Tuning a nanobody against a SirA family protein

The starting design is a nanobody of 120 residues that sits against a largely helical face of a SirA family protein from Metallosphaera. All structures and effects on binding described here are computed predictions, not measurements.

Target sequence: MKILRELEFRREEICGANNPVRIIINTVRELGDCEGIKVKVNDYDWVLTLRNLAEIHDFEVEEGKEENNFLNLIVYKRC

Starting design: EVQLVESGGGVVQPGGSLRLSCAASGFVSSIPVMYWYRQAAGIERELIAAILIDGWTEYVDSVKGRFTISRDNSENTMYLQMNSLRAEDTGLYYCATDARTGGRRAKLYWGQGTLVTVSS

Predicted structure:
């Protein structure tokens, strides 16, 4: 699996209709099989939503360690 | 606690239409996303459609072009317009939501389901 990008989203910096879940899904949707991204987030609601939506998409969400109120994720397209 | 109440289920012929509603109530601080799931007999519950608070929608392939999810954020109500119904669409339809009732973390909440039967 190749990691092609790293993204970070902070709840306090999100405004308007820019939803990190939507950005993450659209980013992964454009990747090839076995390709992924690293994502840092400090809002766990986004993680729950991503996991639920993975059921109807061809991607996986892997949760890593939480550090300083950030959760590290790997979101990748299934091989 | 969040309460979800589905309505609009019933018996319909193949090729027919139904419109399901889901009303959310209770003590909520936000409802960022709402979902429709369905469960046929002997099968695990499956997610079929989702709609985010900004109106962005997602569908499982088997319902694309036939089902339309929508929401009214002012009333915390979600709808599923189901057209061109098929026998395989028969099942118990659940609404669900990731709702925040307090604090930093949302929780997944479920309704009790509304039955849809597609038969001739």
């Amino acid at each position: 699996m190749k990691i092609l990008r790293e993204l970070e989203f902070r709840r306090e910096e999100i405004c308007g209709a820019n939803n990190p879940v939507r950005i993450i899904i659209n980013t992964v949707r454009e990747l090839g099989d076995c390709e992924g991204i690293k994502v840092k987030v400090n809002d766990y609601d986004w993680v729950l939503t991503l996991r639920n939506l993975a059921e109807i998409h061809d991607f996986e969400v892997e949760e890593g360690k939480e550090e300083n109120n950030f959760l590290n994720l790997i979101v990748y397209k299934r091989c | 606690e969040v309460q979800l109440v589905e309505s609009g289920g019933g018996v319909v012929q193949p090729g027919g239409s139904l419109r399901l509603s889901c009303a959310a109530s209770g003590f909520v601080s936000s409802i960022p996303v709402m979902y429709w799931y369905r469960q046929a007999a002997g099968i695990e519950r499956e997610l079929i459609a989702a709609i985010l608070i900004d109106g962005w929608t997602e569908y499982v392939d088997s319902v694309k072009g036939r089902f339309t999810i929508s929401r009214d954020n002012s009333e915390n109500t979600m709808y599923l317009q189901m057209n061109s119904l098929r026998a395989e669409d028969t099942g118990l339809y659940y609404c669900a939501t990731d709702a925040r009732t307090g604090g930093r973390r949302a929780k997944l909440y479920w309704g009790q389901g509304t039955l849809v039967t597609v038969s001739s």

Residues are numbered sequentially along each chain, without an antibody numbering scheme. In the binder's CDR1, Val33 rests on target Thr49 and Tyr35 hydrogen-bonds to target Asn52. CDR2 lays Trp56 over target Arg22 and Ile25, while its Asp54 and Glu58 form salt bridges with target Arg22 and Arg29. CDR3 covers the region around target Asp45 and Leu48, and framework Leu47 leans on target Leu53 and Ile56. Each variant adds one mutation to the running best, initially this design.

When D98H is introduced in CDR3, the complex is predicted to be tighter. Asp98 touches target Leu48 and hydrogen-bonds to Thr49 and Asn52; histidine lies against target Asp45, Leu48 and Thr49, bonding to Asp45 and Thr49. Removing a negative charge near target Asp45 may help, even though binder Arg100 loses its salt bridge to that residue. D98H is carried forward.

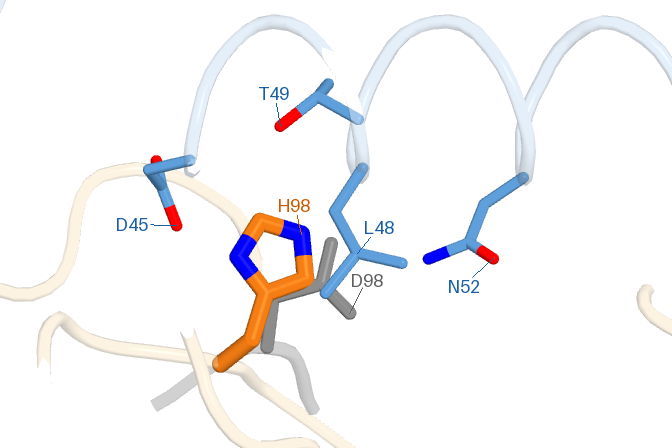
D98H, with the old side chain in gray, the new one in orange, and target Asp45, Leu48, Thr49 and Asn52 in blue. Here and below, any dashes link polar atoms that lie close in one sampled model; some don't hold up in repeat predictions, and the text doesn't count them.

Should H98V be made, recognition of the target is expected to deteriorate. Valine still touches target Asp45 and Leu48 but cannot make histidine's hydrogen bonds to Asp45 and Thr49. A small nonpolar group seems a poorer match for this partly polar patch, and His98 stays.

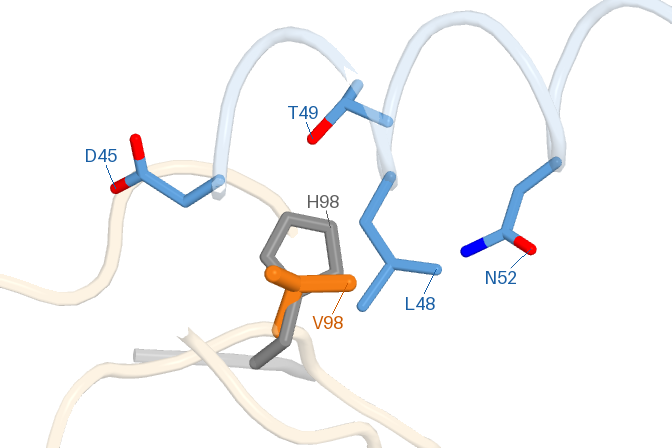
H98V beside target Asp45, Leu48, Thr49 and Asn52.

Variant D54Q, in CDR2, is modelled as roughly equivalent to the running best. The salt bridge to target Arg22 disappears, while glutamine rests on target Ala17 and Asn19 and hydrogen-bonds to the latter. One polar interaction apparently offsets another, and Asp54 is retained.

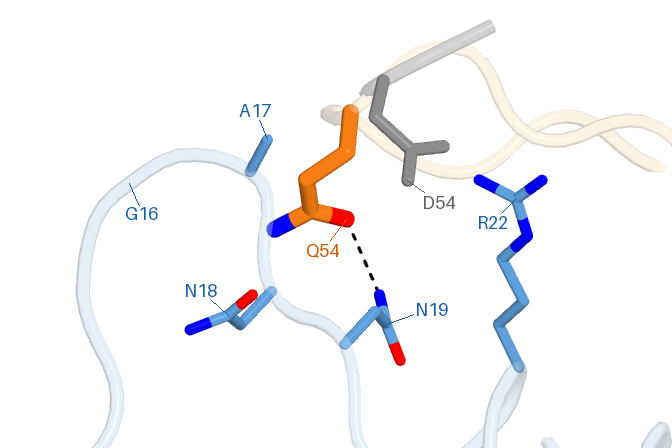
D54Q with target Ala17, Asn19 and Arg22.

The predicted outcome of Y35R, in CDR1, is a large loss of binding. Tyr35 both lies against target Asn52 and hydrogen-bonds to it. With arginine, the binder cannot be placed reliably, so there are no new contacts to interpret. A flexible, charged chain may be a poor substitute for the ring.

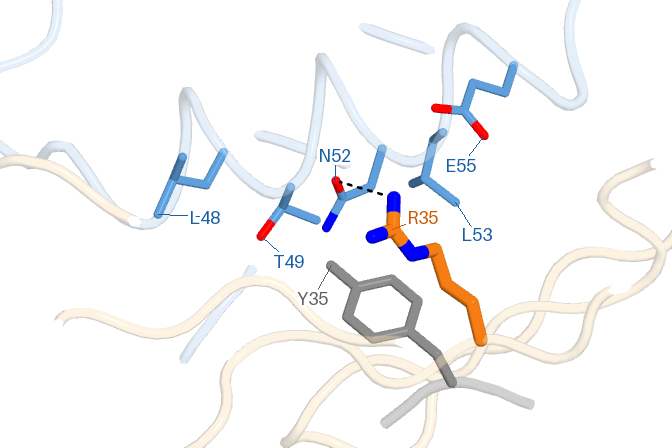
Y35R near target Leu48, Asn52 and Glu55.

When Y35A is introduced, the computed complex is far weaker. Alanine lacks the ring and hydroxyl that meet target Asn52, and the binding arrangement is again uncertain. Since a small neutral replacement also fares badly, the loss of tyrosine itself is the likelier cause in both variants. Tyr35 stays.

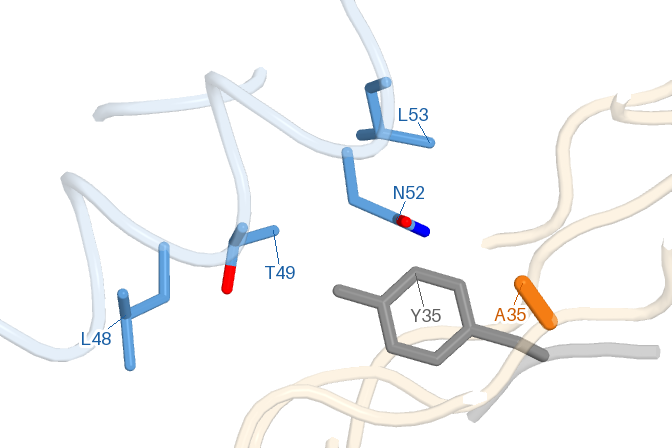
Y35A near target Thr49, Asn52 and Leu53.

Should P32F be made in CDR1, recognition is predicted to improve. Proline touches target Ala17, whereas phenylalanine reaches target Val21, Asp45, Trp46 and Thr49. The ring probably buries nonpolar surface that proline leaves uncovered. Binder Leu52 also gains contact with target Val21, and binder Asp54 bonds to target Asn19. P32F joins D98H in the running best.

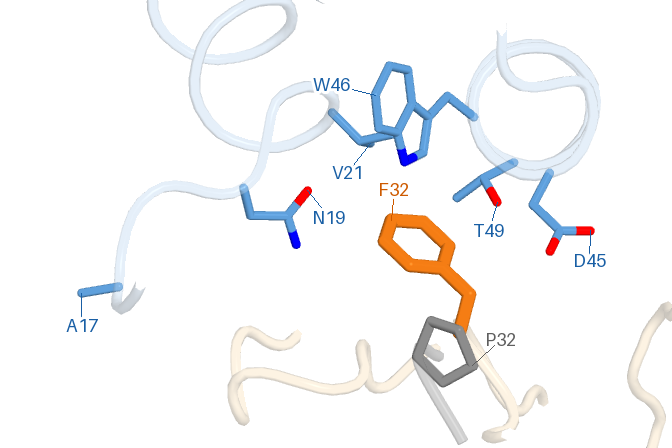
P32F among target Ala17, Val21, Asp45, Trp46 and Thr49.

Variant F32A is modelled as a compromised binder. Alanine keeps no lasting hold on the target, giving up the ring's contacts, and binder Asp54 loses its bond to target Asn19. This supports the idea that phenylalanine contributes by filling space at the interface.

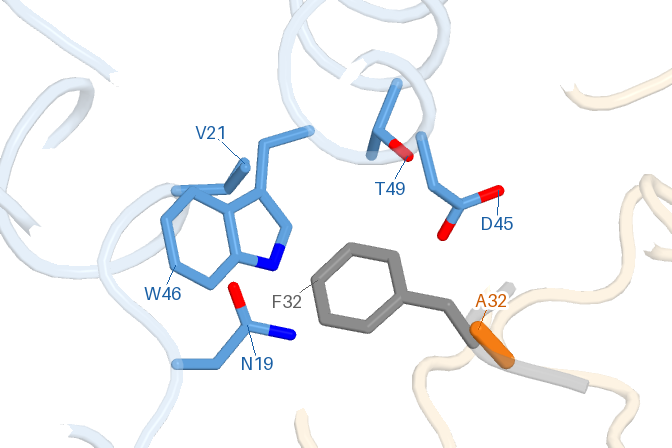
F32A with target Asn19, Val21, Trp46 and Thr49.

The expected outcome of D54M is a loss of binding. Aspartate bonds to target Asn19 and pairs with Arg22, while methionine only rests on target Gly16 and Ala17. Binder His98 also trades its bonds to target Asp45 and Thr49 for one to Asn52. Given the earlier tolerance of glutamine, position 54 seems to need polarity more than charge. Asp54 remains.

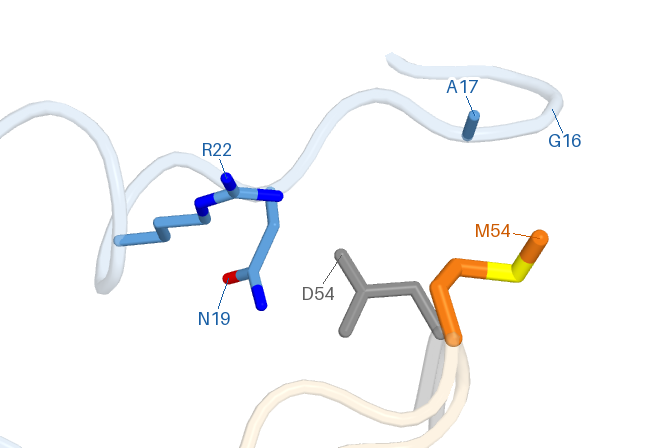
D54M beside target Gly16, Ala17, Asn19 and Arg22.

When F32K is introduced, the predicted complex is weaker. Lysine only grazes target Asp45 and abandons the ring's contacts with Val21, Trp46 and Thr49. Length and a complementary charge apparently cannot replace a broad nonpolar face, so Phe32 stays.

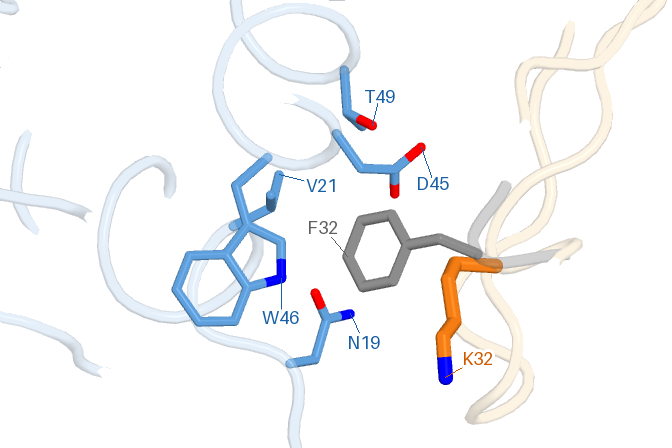
F32K with target Val21, Asp45, Trp46 and Thr49.

Should W56Y be made in CDR2, recognition is expected to improve. Tyrosine keeps tryptophan's contact with target Arg22 but loses Ile25, so the local contacts do not explain the gain. Elsewhere, binder Tyr37 bonds to target Asn52, and binder Leu52 and Ile53 reach target Thr49 and Ala17, respectively. Against this, binder Asp54 loses its salt bridge and binder His98 its bond to target Asp45. The smaller ring may let the whole interface settle differently. W56Y is carried forward.

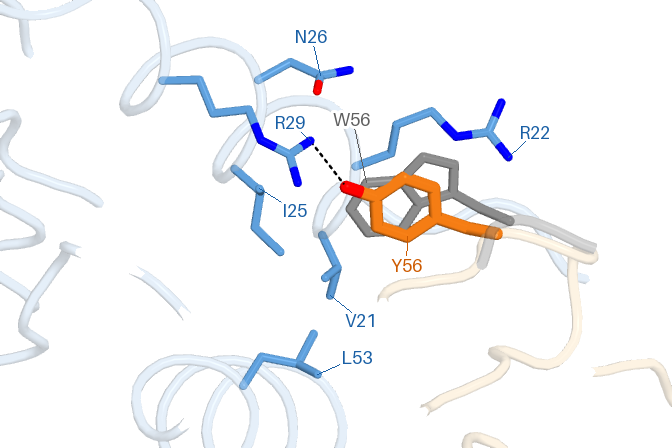
W56Y against target Arg22, Ile25 and Arg29.

Variant L52R, in CDR2, is predicted to be a severely compromised binder. Leucine sits on target Val21 and Thr49; arginine instead bonds to target Asn19 and brings its positive charge close to Arg22. Binder Phe32 also loses several contacts. Repulsion and disturbed packing probably outweigh the new bond, and Leu52 is kept.

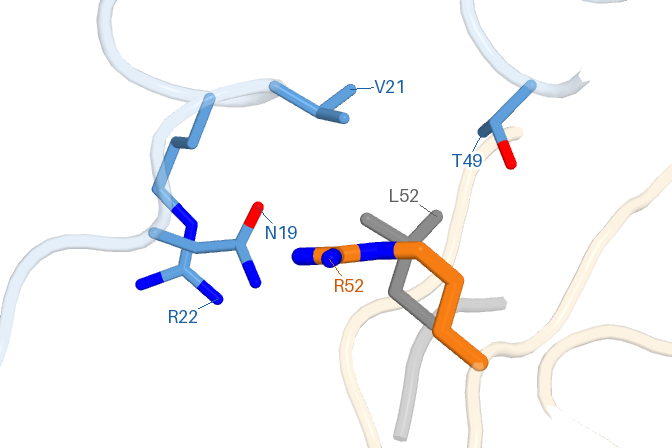
L52R among target Asn19, Val21, Arg22 and Thr49.

The computed outcome of V33D, in CDR1, is a large loss of binding. Aspartate keeps valine's contact with target Thr49 and even adds a hydrogen bond, but neighbouring Phe32 loses touch with target Asn19, Val21 and Trp46. Stripping water from a carboxylate is costly, and the bond probably repays neither that cost nor the lost packing. Val33 stays.

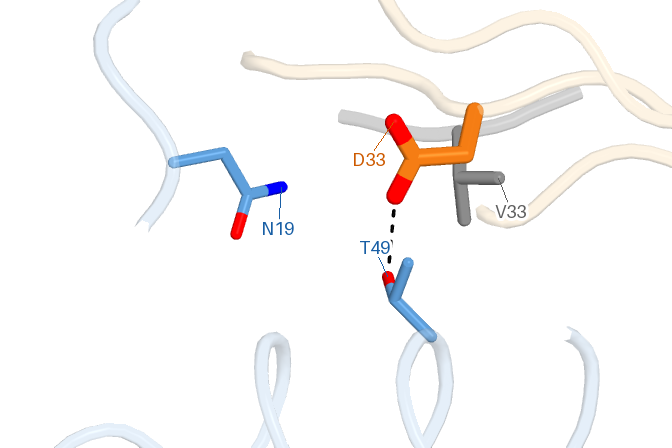
V33D beside target Asn19 and Thr49.

When E58A is introduced in CDR2, the modelled complex is weaker. Glutamate forms a salt bridge with target Arg29, bonds to His57 and lies on Leu53. Alanine merely brushes target Leu53, Ile56 and His57. Binder Asp54 regains its pairing with target Arg22, but this seems too little to replace glutamate's reach and charge. Glu58 is retained.

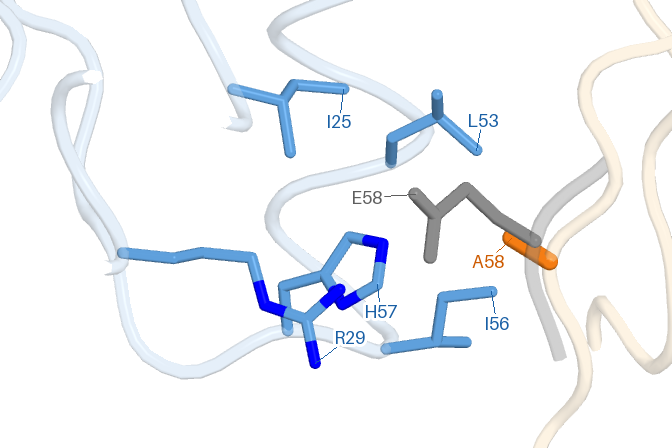
E58A with target Arg29, Leu53, Ile56 and His57.

Should F32R be made, recognition is predicted to deteriorate sharply. Arginine forms a salt bridge with target Asp43 but leaves the patch that phenylalanine now covers: target Asn19, Val21, Asp45, Trp46 and Thr49. As with alanine and lysine, the likely cost is the lost packing of the ring, and the running best is unchanged.

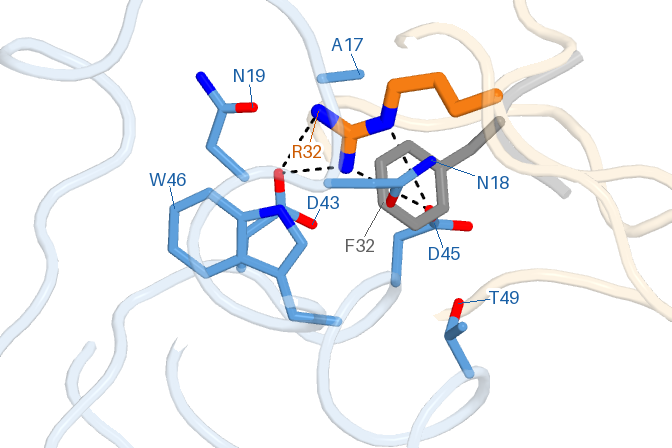
F32R near target Asn19, Asp43, Asp45 and Trp46.

Variant L52W is modelled as a much poorer binder. Tryptophan retains leucine's contacts with target Val21 and Thr49, adds Leu53 and bonds to Asn19. However, binder Phe32 loses target Asn19, Val21 and Asp45. Both large replacements for Leu52 disturb that ring, which suggests crowding: a residue can gain contacts at its neighbour's expense. Leu52 stays.

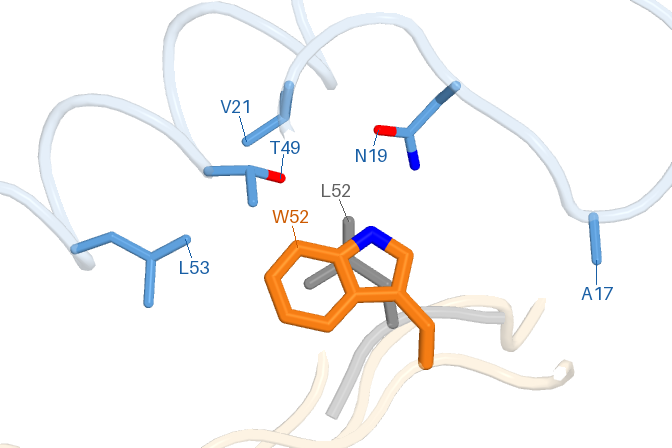
L52W among target Asn19, Val21, Thr49 and Leu53.

The predicted outcome of Y56D is a loss of binding. Aspartate still touches target Arg22 and adds a salt bridge to it, but binder Tyr37 and His98 lose contacts with target Asn52, and binder Leu52 leaves target Thr49. Tyrosine may seat the wider interface better than a charge pair does, and Tyr56 is kept.

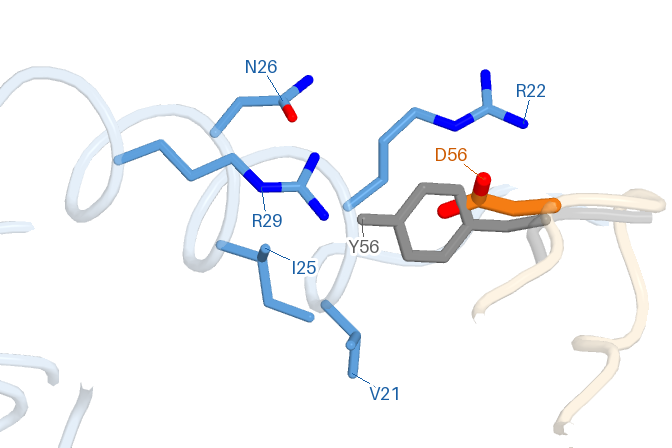
Y56D against target Arg22, Ile25 and Arg29.

The best design overall carries P32F, W56Y and D98H. It is predicted to bind far better than the start, and its interface is modelled with confidence.

Final design: EVQLVESGGGVVQPGGSLRLSCAASGFVSSIFVMYWYRQAAGIERELIAAILIDGYTEYVDSVKGRFTISRDNSENTMYLQMNSLRAEDTGLYYCATHARTGGRRAKLYWGQGTLVTVSS

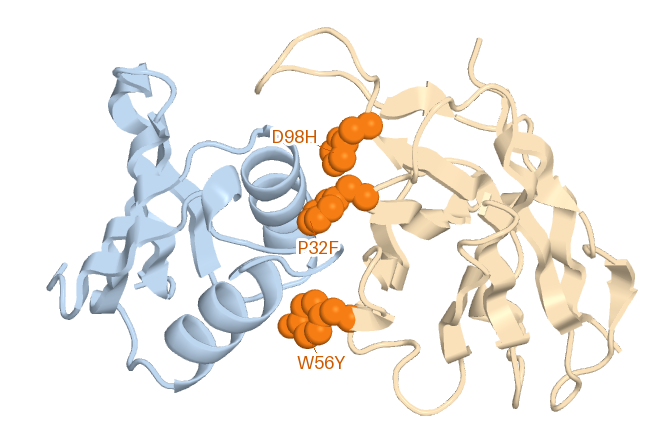
The final complex, with the target in pale blue, the binder in pale orange, and the side chains from P32F, W56Y and D98H as orange spheres.

Against this target, the predictions favor a closely fitted nonpolar centre. Binder position 32 is best served by a ring such as phenylalanine, covering target Val21, Trp46 and Thr49, with modest nonpolar side chains beside it at Val33 and Leu52. Around that centre, they favor binder Tyr35 against target Asn52, tyrosine at 56 against target Arg22, histidine at 98 by target Leu48, and glutamate at 58 reaching target Arg29 and His57. Binder position 54 suits a polar side chain that can bond to target Asn19.

The changes to avoid, according to the predictions, are charge at binder positions 32, 33, 35 and 52, extra bulk at 52, trimming 32, 35 or 58 to alanine, and nonpolar replacements at 54 or 98. A new salt bridge or hydrogen bond is not expected to help when it comes at the expense of the central packing.